Interviewer: The target is the KH type-2 domain of small ribosomal subunit protein uS3 from Rickettsia typhi: IRDLINKWFNQAQISRVLIERPSNKSIIININAKKPNIIIGKNGSEIDKLKKAIENMTFLKEVYINIHEVR

The starting nanobody, numbered sequentially like the target, is: EVQLVESGGGLVQPGGSLTLSCAASGFTSSFYISAWYRQAPGKKRELVAGIIDPDNTNYMDSVKGRFTISRDNAKNSVYLQMNSLRAEDTAVYYCARFGYDGEEPRWKLHWGQGTLVTVSS

Here is the predicted structure of the unmutated complex.
């Protein structure tokens, strides 16, 4: 499983994106951000959009997204 | 303003190859999901290939081994290399991108205009 570091989502200040593939039909996306609430959204609305987009735009069956706050 | 522009479609003989390109502009995020869809006449649009990052690509069963999705972050572009083309691959091909579309931290799905691929003798 390979680490991805995305420089920035400007508003959320994402410092790291780590992608893991537990199987060929599943994916875990770990995001480190200073402002995780921007990624999560109100009542999880934005993170649900990301999860559904991955499910709809890939043939992956199990999509897990974890957000980690960093200082 | 965000834009996705497909190119590279055309007429090709069975067994031939084409490279489709999807150039993006106006996006501010380096993390985004891209996919190629296709729609044949009289059929529903179907997912062909998806890419989350260069190591995480995904394909429909009928194109595995023949099509390769890739991206070039320096050119802000996503590609579909299509080899060993068959008549059944004839369709309008659309690129799609899910990501942030500017200054606002909102996830949005964006579509290109489509590029026609015809595989015929």
């Amino acid at each position: 499983i390979r680490d991805l570091i995305n420089k920035w989502f400007n508003q959320a200040q994402i410092s790291r994106v780590l992608i893991e593939r537990p199987s060929n039909k599943s994916i875990i996306i770990n995001i480190n951000a200073k402002k995780p609430n921007i990624i999560i959204g109100k009542n999880g609305s934005e993170i649900d959009k990301l999860k559904k987009a991955i499910e709809n735009m890939t043939f992956l069956k199990e999509v897990y997204i974890n957000i980690h706050e960093v200082r | 303003e965000v834009q996705l522009v497909e190119s590279g479609g055309g007429l090709v003989q069975p067994g031939g190859s084409l490279t489709l390109s999807c150039a993006a502009s106006g996006f501010t995020s380096s993390f985004y999901i891209s996919a190629w869809y296709r729609q044949a006449p009289g059929k529903k649009r179907e997912l062909v290939a998806g890419i989350i990052d260069p190591d995480n690509t995904n394909y429909m069963d009928s194109v595995k081994g023949r099509f390769t999705i890739s991206r070039d972050n320096a050119k802000n572009s996503v590609y579909l290399q299509m080899n060993s083309l068959r008549a059944e691959d004839t369709a309008v091909y659309y690129c799609a991108r899910f990501g942030y579309d500017g200054e606002e931290p909102r996830w949005k799905l964006h579509w290109g205009q489509g590029t026609l691929v015809t595989v015929s003798s």

All structures and binding changes here are computed predictions, unconfirmed by measurement.

The first variant makes binder edits N58S and F98I. N58 touches target T58 and F59, hydrogen-bonding to the latter's backbone, while F98 lies against target K49, L50, A53 and M57. Does this variant bind less well?

Designer: No, it is predicted to bind better, and becomes the parent sequence. S58, in CDR2, keeps its contacts with F59, and I98, in CDR3, loses only K49. Smaller side chains may fit more comfortably, but neither edit can take sole credit.

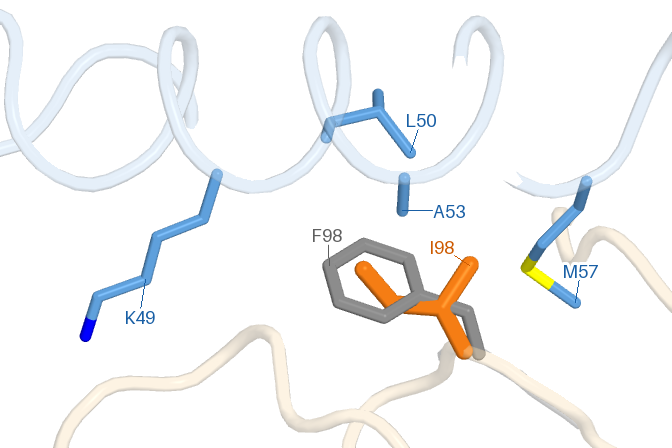
F98I beside target K49, L50, A53 and M57, with the old side chain gray, the new orange and target residues blue. These views use one predicted model apiece and draw its polar contacts as dashes; only those that persist from model to model count as bonds in the text.

Interviewer: Binder D53 touches target I19, and L109 touches target M57. What's the effect of D53T with L109D?

Designer: Negative, as modelled. T53 still reaches I19, but D109 has no lasting contact. Replacing leucine with a charge beside methionine plausibly hurts, though either edit could be responsible.

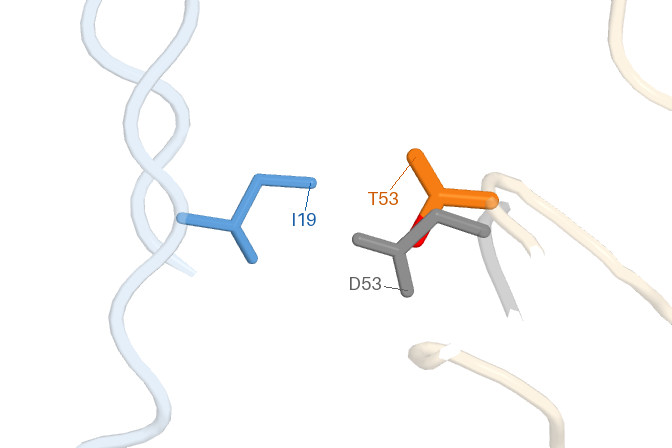
D53T beside target I19.

Interviewer: Binder N56 hydrogen-bonds to target R21 and touches I27, while S58 holds target F59. Gain, loss or no change from N56T with S58N?

Designer: A large predicted loss, with no reliable placement on the target. S58N merely restores the starting residue, so I suspect threonine disrupts the R21 bond, but that edit isn't isolated.

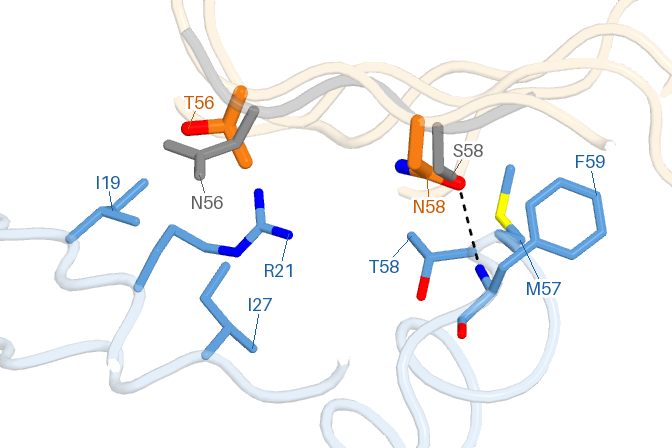
N56T and S58N with target R21, I27, T58 and F59.

Interviewer: Binder Y32, in CDR1, has no stable contact. True or false: Y32D binds less tightly than the parent sequence?

Designer: False; predicted binding is roughly equal, and Y32 stays. The binder shifts, with D32 grazing target L4. New hydrogen bonds to target I1, D3 and K7 may offset lost packing on V17, I19 and I54.

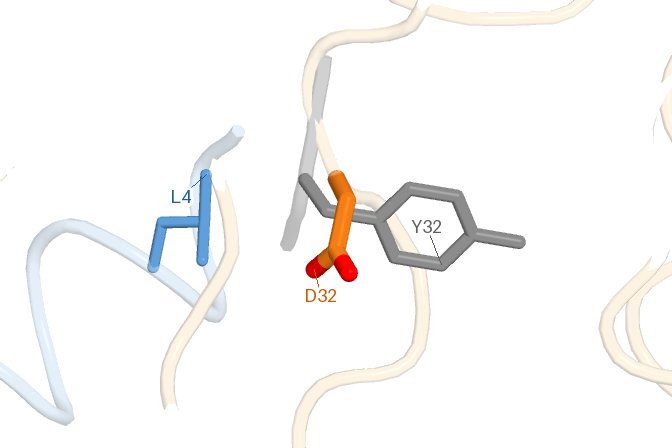
Y32D near target L4, with the old binder overlaid on the new pose.

Interviewer: Binder G102, in CDR3, also lacks a steady partner. What happens with G102W?

Designer: Predicted binding improves, and the edit joins the parent sequence. W102 rests against target N10, and binder Y100 gains a hydrogen bond to the backbone of target I38. Replacing flexible glycine may steady the loop while adding contact surface.

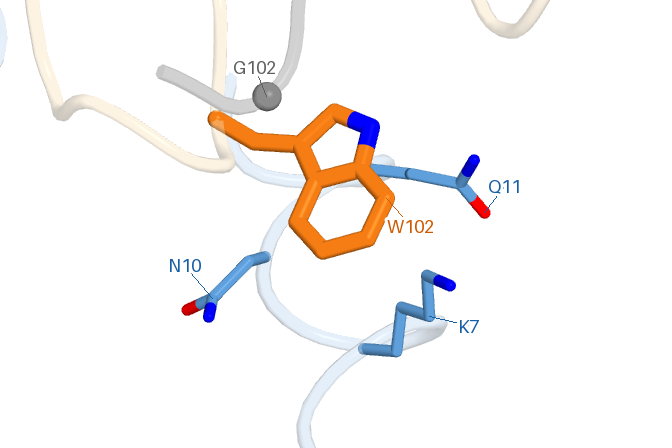
G102W near target K7, N10 and Q11, with the old binder overlaid on the new pose.

Interviewer: Binder A96 just brushes target M57. Does the A96I variant bind less well?

Designer: No, just as well in the prediction, so A96 remains. I96 presses against M57, but binder L109 loses that contact, apparently trading one interaction for another.

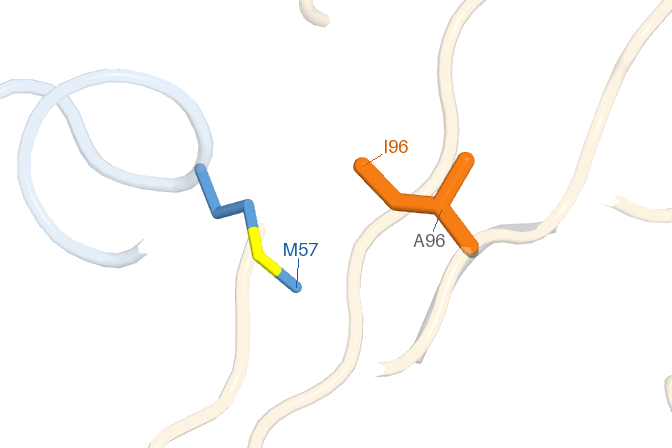
A96I beside target M57.

Interviewer: Back to binder D53, against target I19. What's the effect of D53R?

Designer: Negative, and strongly so in the prediction, which finds no convincing bound arrangement. Arginine may be too long here, or its positive charge may repel target R21.

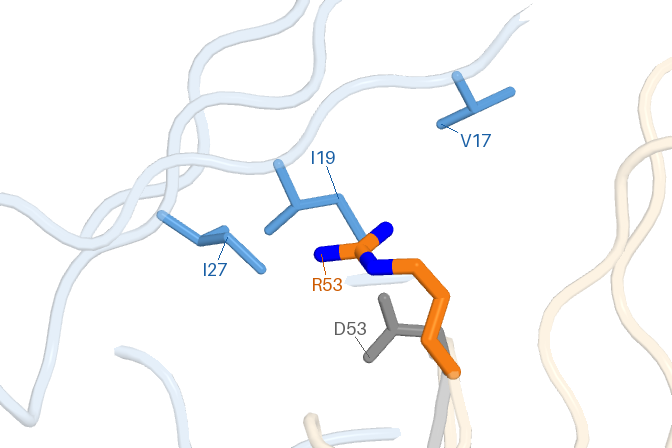
D53R overlaid on the earlier pose, with target V17, I19 and I27.

Interviewer: In CDR1, binder F31 nestles among target I14, V17 and I31, while I33 meets target I54. Gain, loss or no change from F31L with I33M?

Designer: A large computed loss, leaving no trustworthy pose. Both replacements are hydrophobic, so shape probably matters: leucine lacks the broad ring, and methionine is longer and more flexible than isoleucine. Their effects can't be separated.

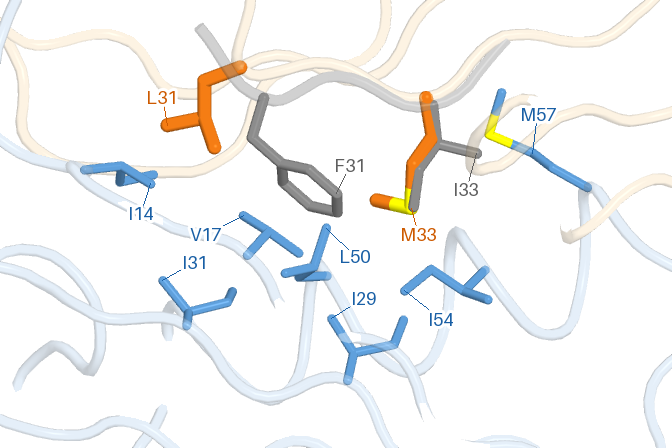
F31L and I33M overlaid on the earlier pose, with target I14, V17, I31 and I54.

Interviewer: Starting from those same contacts, true or false: F31Y with I33V binds less tightly?

Designer: True, it is predicted to bind less tightly. Y31 keeps target I14 and V17 but loses I31. V33 still touches target I54, now joined by binder I52. Tyrosine's hydroxyl may be unwelcome in such oily surroundings, though two edits are involved.

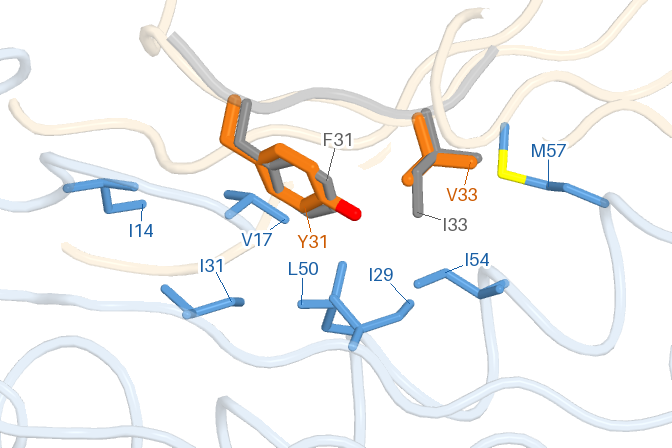
F31Y and I33V with target I14, V17, I31 and I54.

Interviewer: Binder Y59 only skims target F59. What happens if we go with Y59F?

Designer: Nothing really; modelled binding is roughly unchanged, and Y59 stays. The contact remains marginal, suggesting the hydroxyl matters little. Binder W102 picks up target W8 without evident benefit.

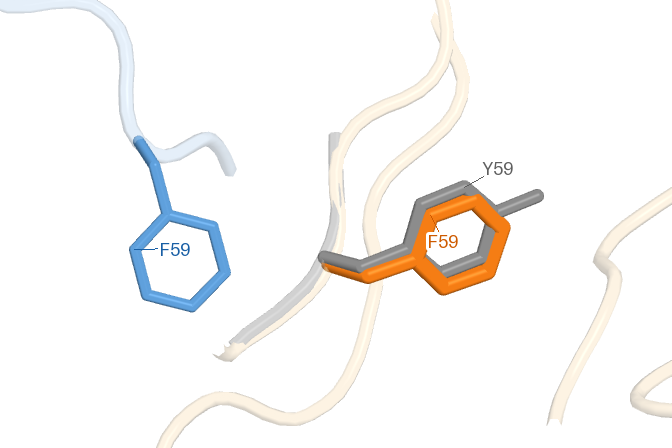
Binder Y59F beside target F59.

Interviewer: Binder F27 leans on target K7, and L109 on target M57. Does the variant with F27S and L109Y bind less well?

Designer: Yes, less well, by prediction. S27 lets go of K7, while Y109 touches target A53 as well as M57. Losing the CDR1 ring may outweigh that addition, or tyrosine may fit awkwardly.

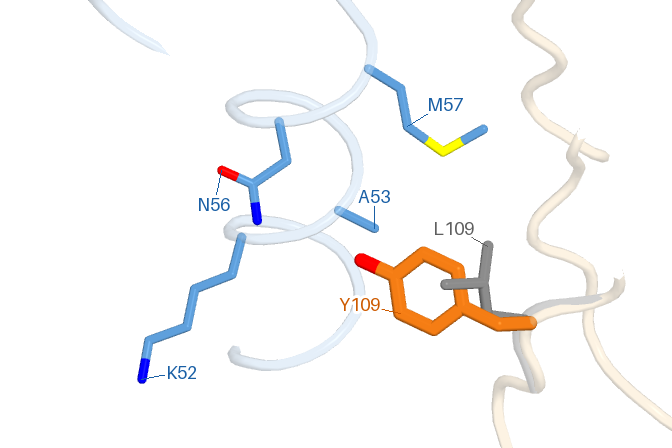
L109Y with target K52, A53, N56 and M57.

Interviewer: Binder W107 contacts target I14, I39, E46 and L50. It hydrogen-bonds to the I39 backbone, and its own backbone bonds to E46. The effect of W107I?

Designer: Negative. The predicted drop is large, and no dependable pose emerges. Isoleucine offers neither the wide indole ring nor its hydrogen-bond donor, so an anchor is probably lost.

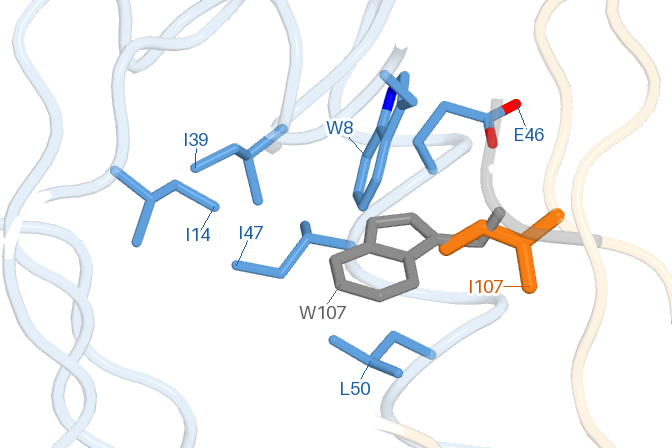
W107I with target I14, I39, E46 and L50.

Interviewer: Binder N56 still bonds to target R21 and touches I27. Gain, loss or no change from N56D?

Designer: A predicted loss, despite a new salt bridge with R21. The I27 contact disappears, and the bridge may not repay the cost of stripping water from a charge near hydrophobic residues.

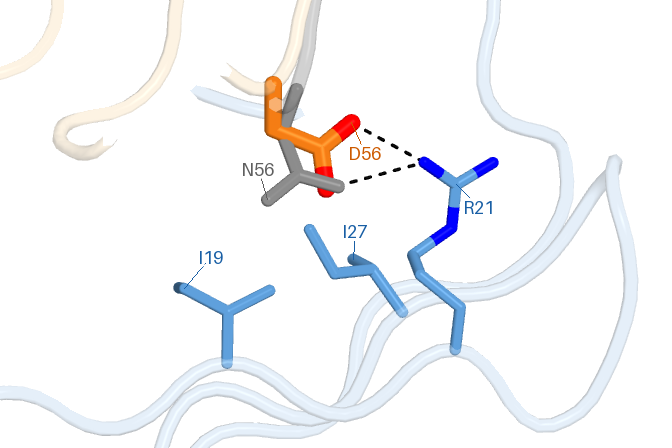
N56D with target I19, R21 and I27.

Interviewer: Binder I33 sits against target I54. What happens with I33V alone?

Designer: Computed binding improves, and this becomes the parent sequence. V33 touches the same residue, so the contacts don't explain the gain. It does point to F31Y as the harmful edit in the earlier pair.

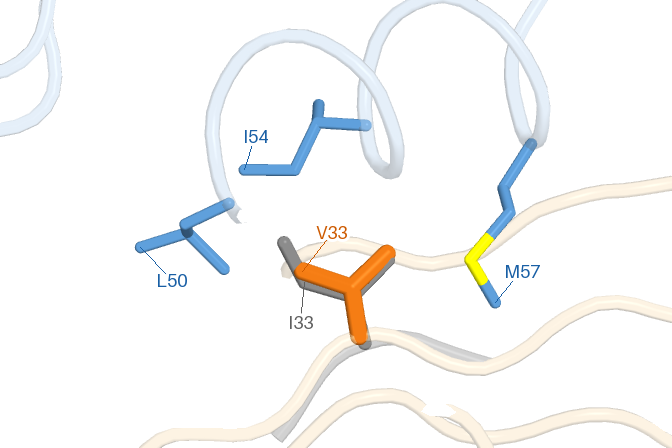
I33V with target L50, I54 and M57.

Interviewer: Binder N56 retains its target partners, R21 and I27. Does the N56V variant bind less well than this parent sequence?

Designer: Yes, it is expected to bind less well. Valine keeps I27, but its side chain cannot hydrogen-bond to R21. Asparagine seems to have the shape and neutral polarity to serve both, which would also fit the aspartate and threonine results.

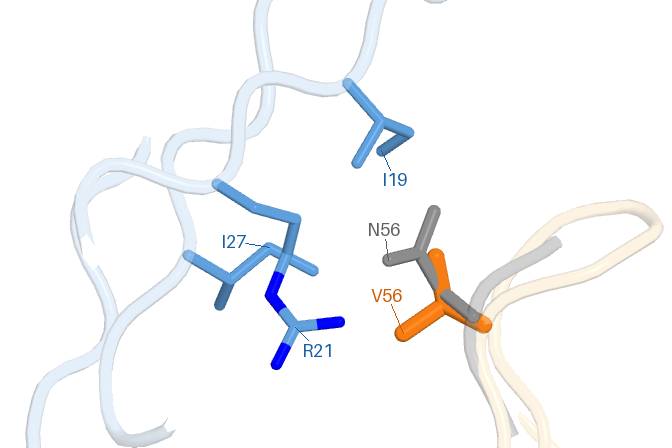
N56V with target I19, R21 and I27.

Interviewer: Binder W107 lies against target I39, E46 and L50, with both hydrogen bonds intact. Does W107Q weaken binding?

Designer: Yes, greatly, in the prediction, and the binder has no credible placement. Glutamine can donate a hydrogen bond and isoleucine is hydrophobic, yet neither suffices, suggesting that the large ring itself matters.

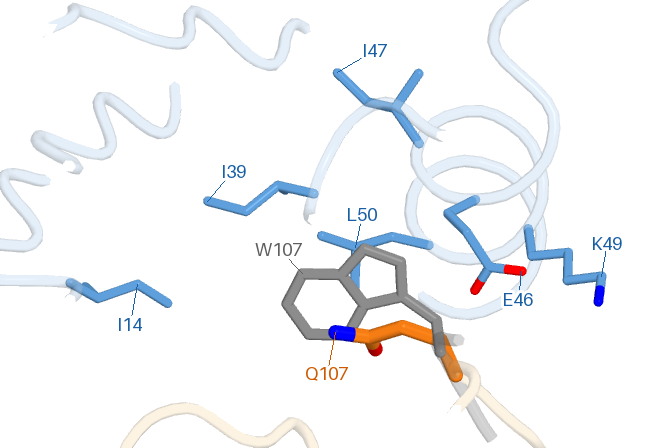
W107Q with target I39, E46 and L50.

Interviewer: Which design comes out best overall?

Designer: The one carrying I33V, N58S, F98I and G102W. It is predicted to bind far better than the start, with moderate confidence in its interface.

Its sequence is: EVQLVESGGGLVQPGGSLTLSCAASGFTSSFYVSAWYRQAPGKKRELVAGIIDPDNTSYMDSVKGRFTISRDNAKNSVYLQMNSLRAEDTAVYYCARIGYDWEEPRWKLHWGQGTLVTVSS

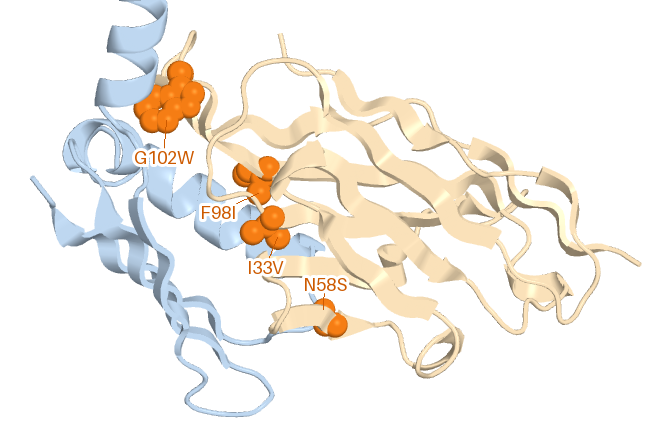
The final complex, with the target pale blue, the binder pale orange and side chains differing from the start as orange spheres.

Interviewer: What does this target want from a binder?

Designer: The predictions favor closely fitted hydrophobic packing around two apparent aromatic anchors. Binder F31 covers target I14, V17, I29, I31 and L50, while W107 combines packing and hydrogen bonds at target I39 and E46. Binder V33, A35, I98 and L109 supply aliphatic side chains along the target helix from L50 to M57, and framework L47 and M60 cover target F59.

Around that core, they favor asparagine at binder 56 for target R21, serine at 58 for the target F59 backbone, and aspartate retained at 53. Tryptophan is preferred to glycine at 102, where it ends up against target Q13.

They argue against replacing W107 or N56, adding a hydroxyl at 31, or putting arginine at 53. Changes at binder 27 and 109 are suspect too, though seen only in paired edits. An extra contact, even a salt bridge, need not improve predicted binding when it displaces another.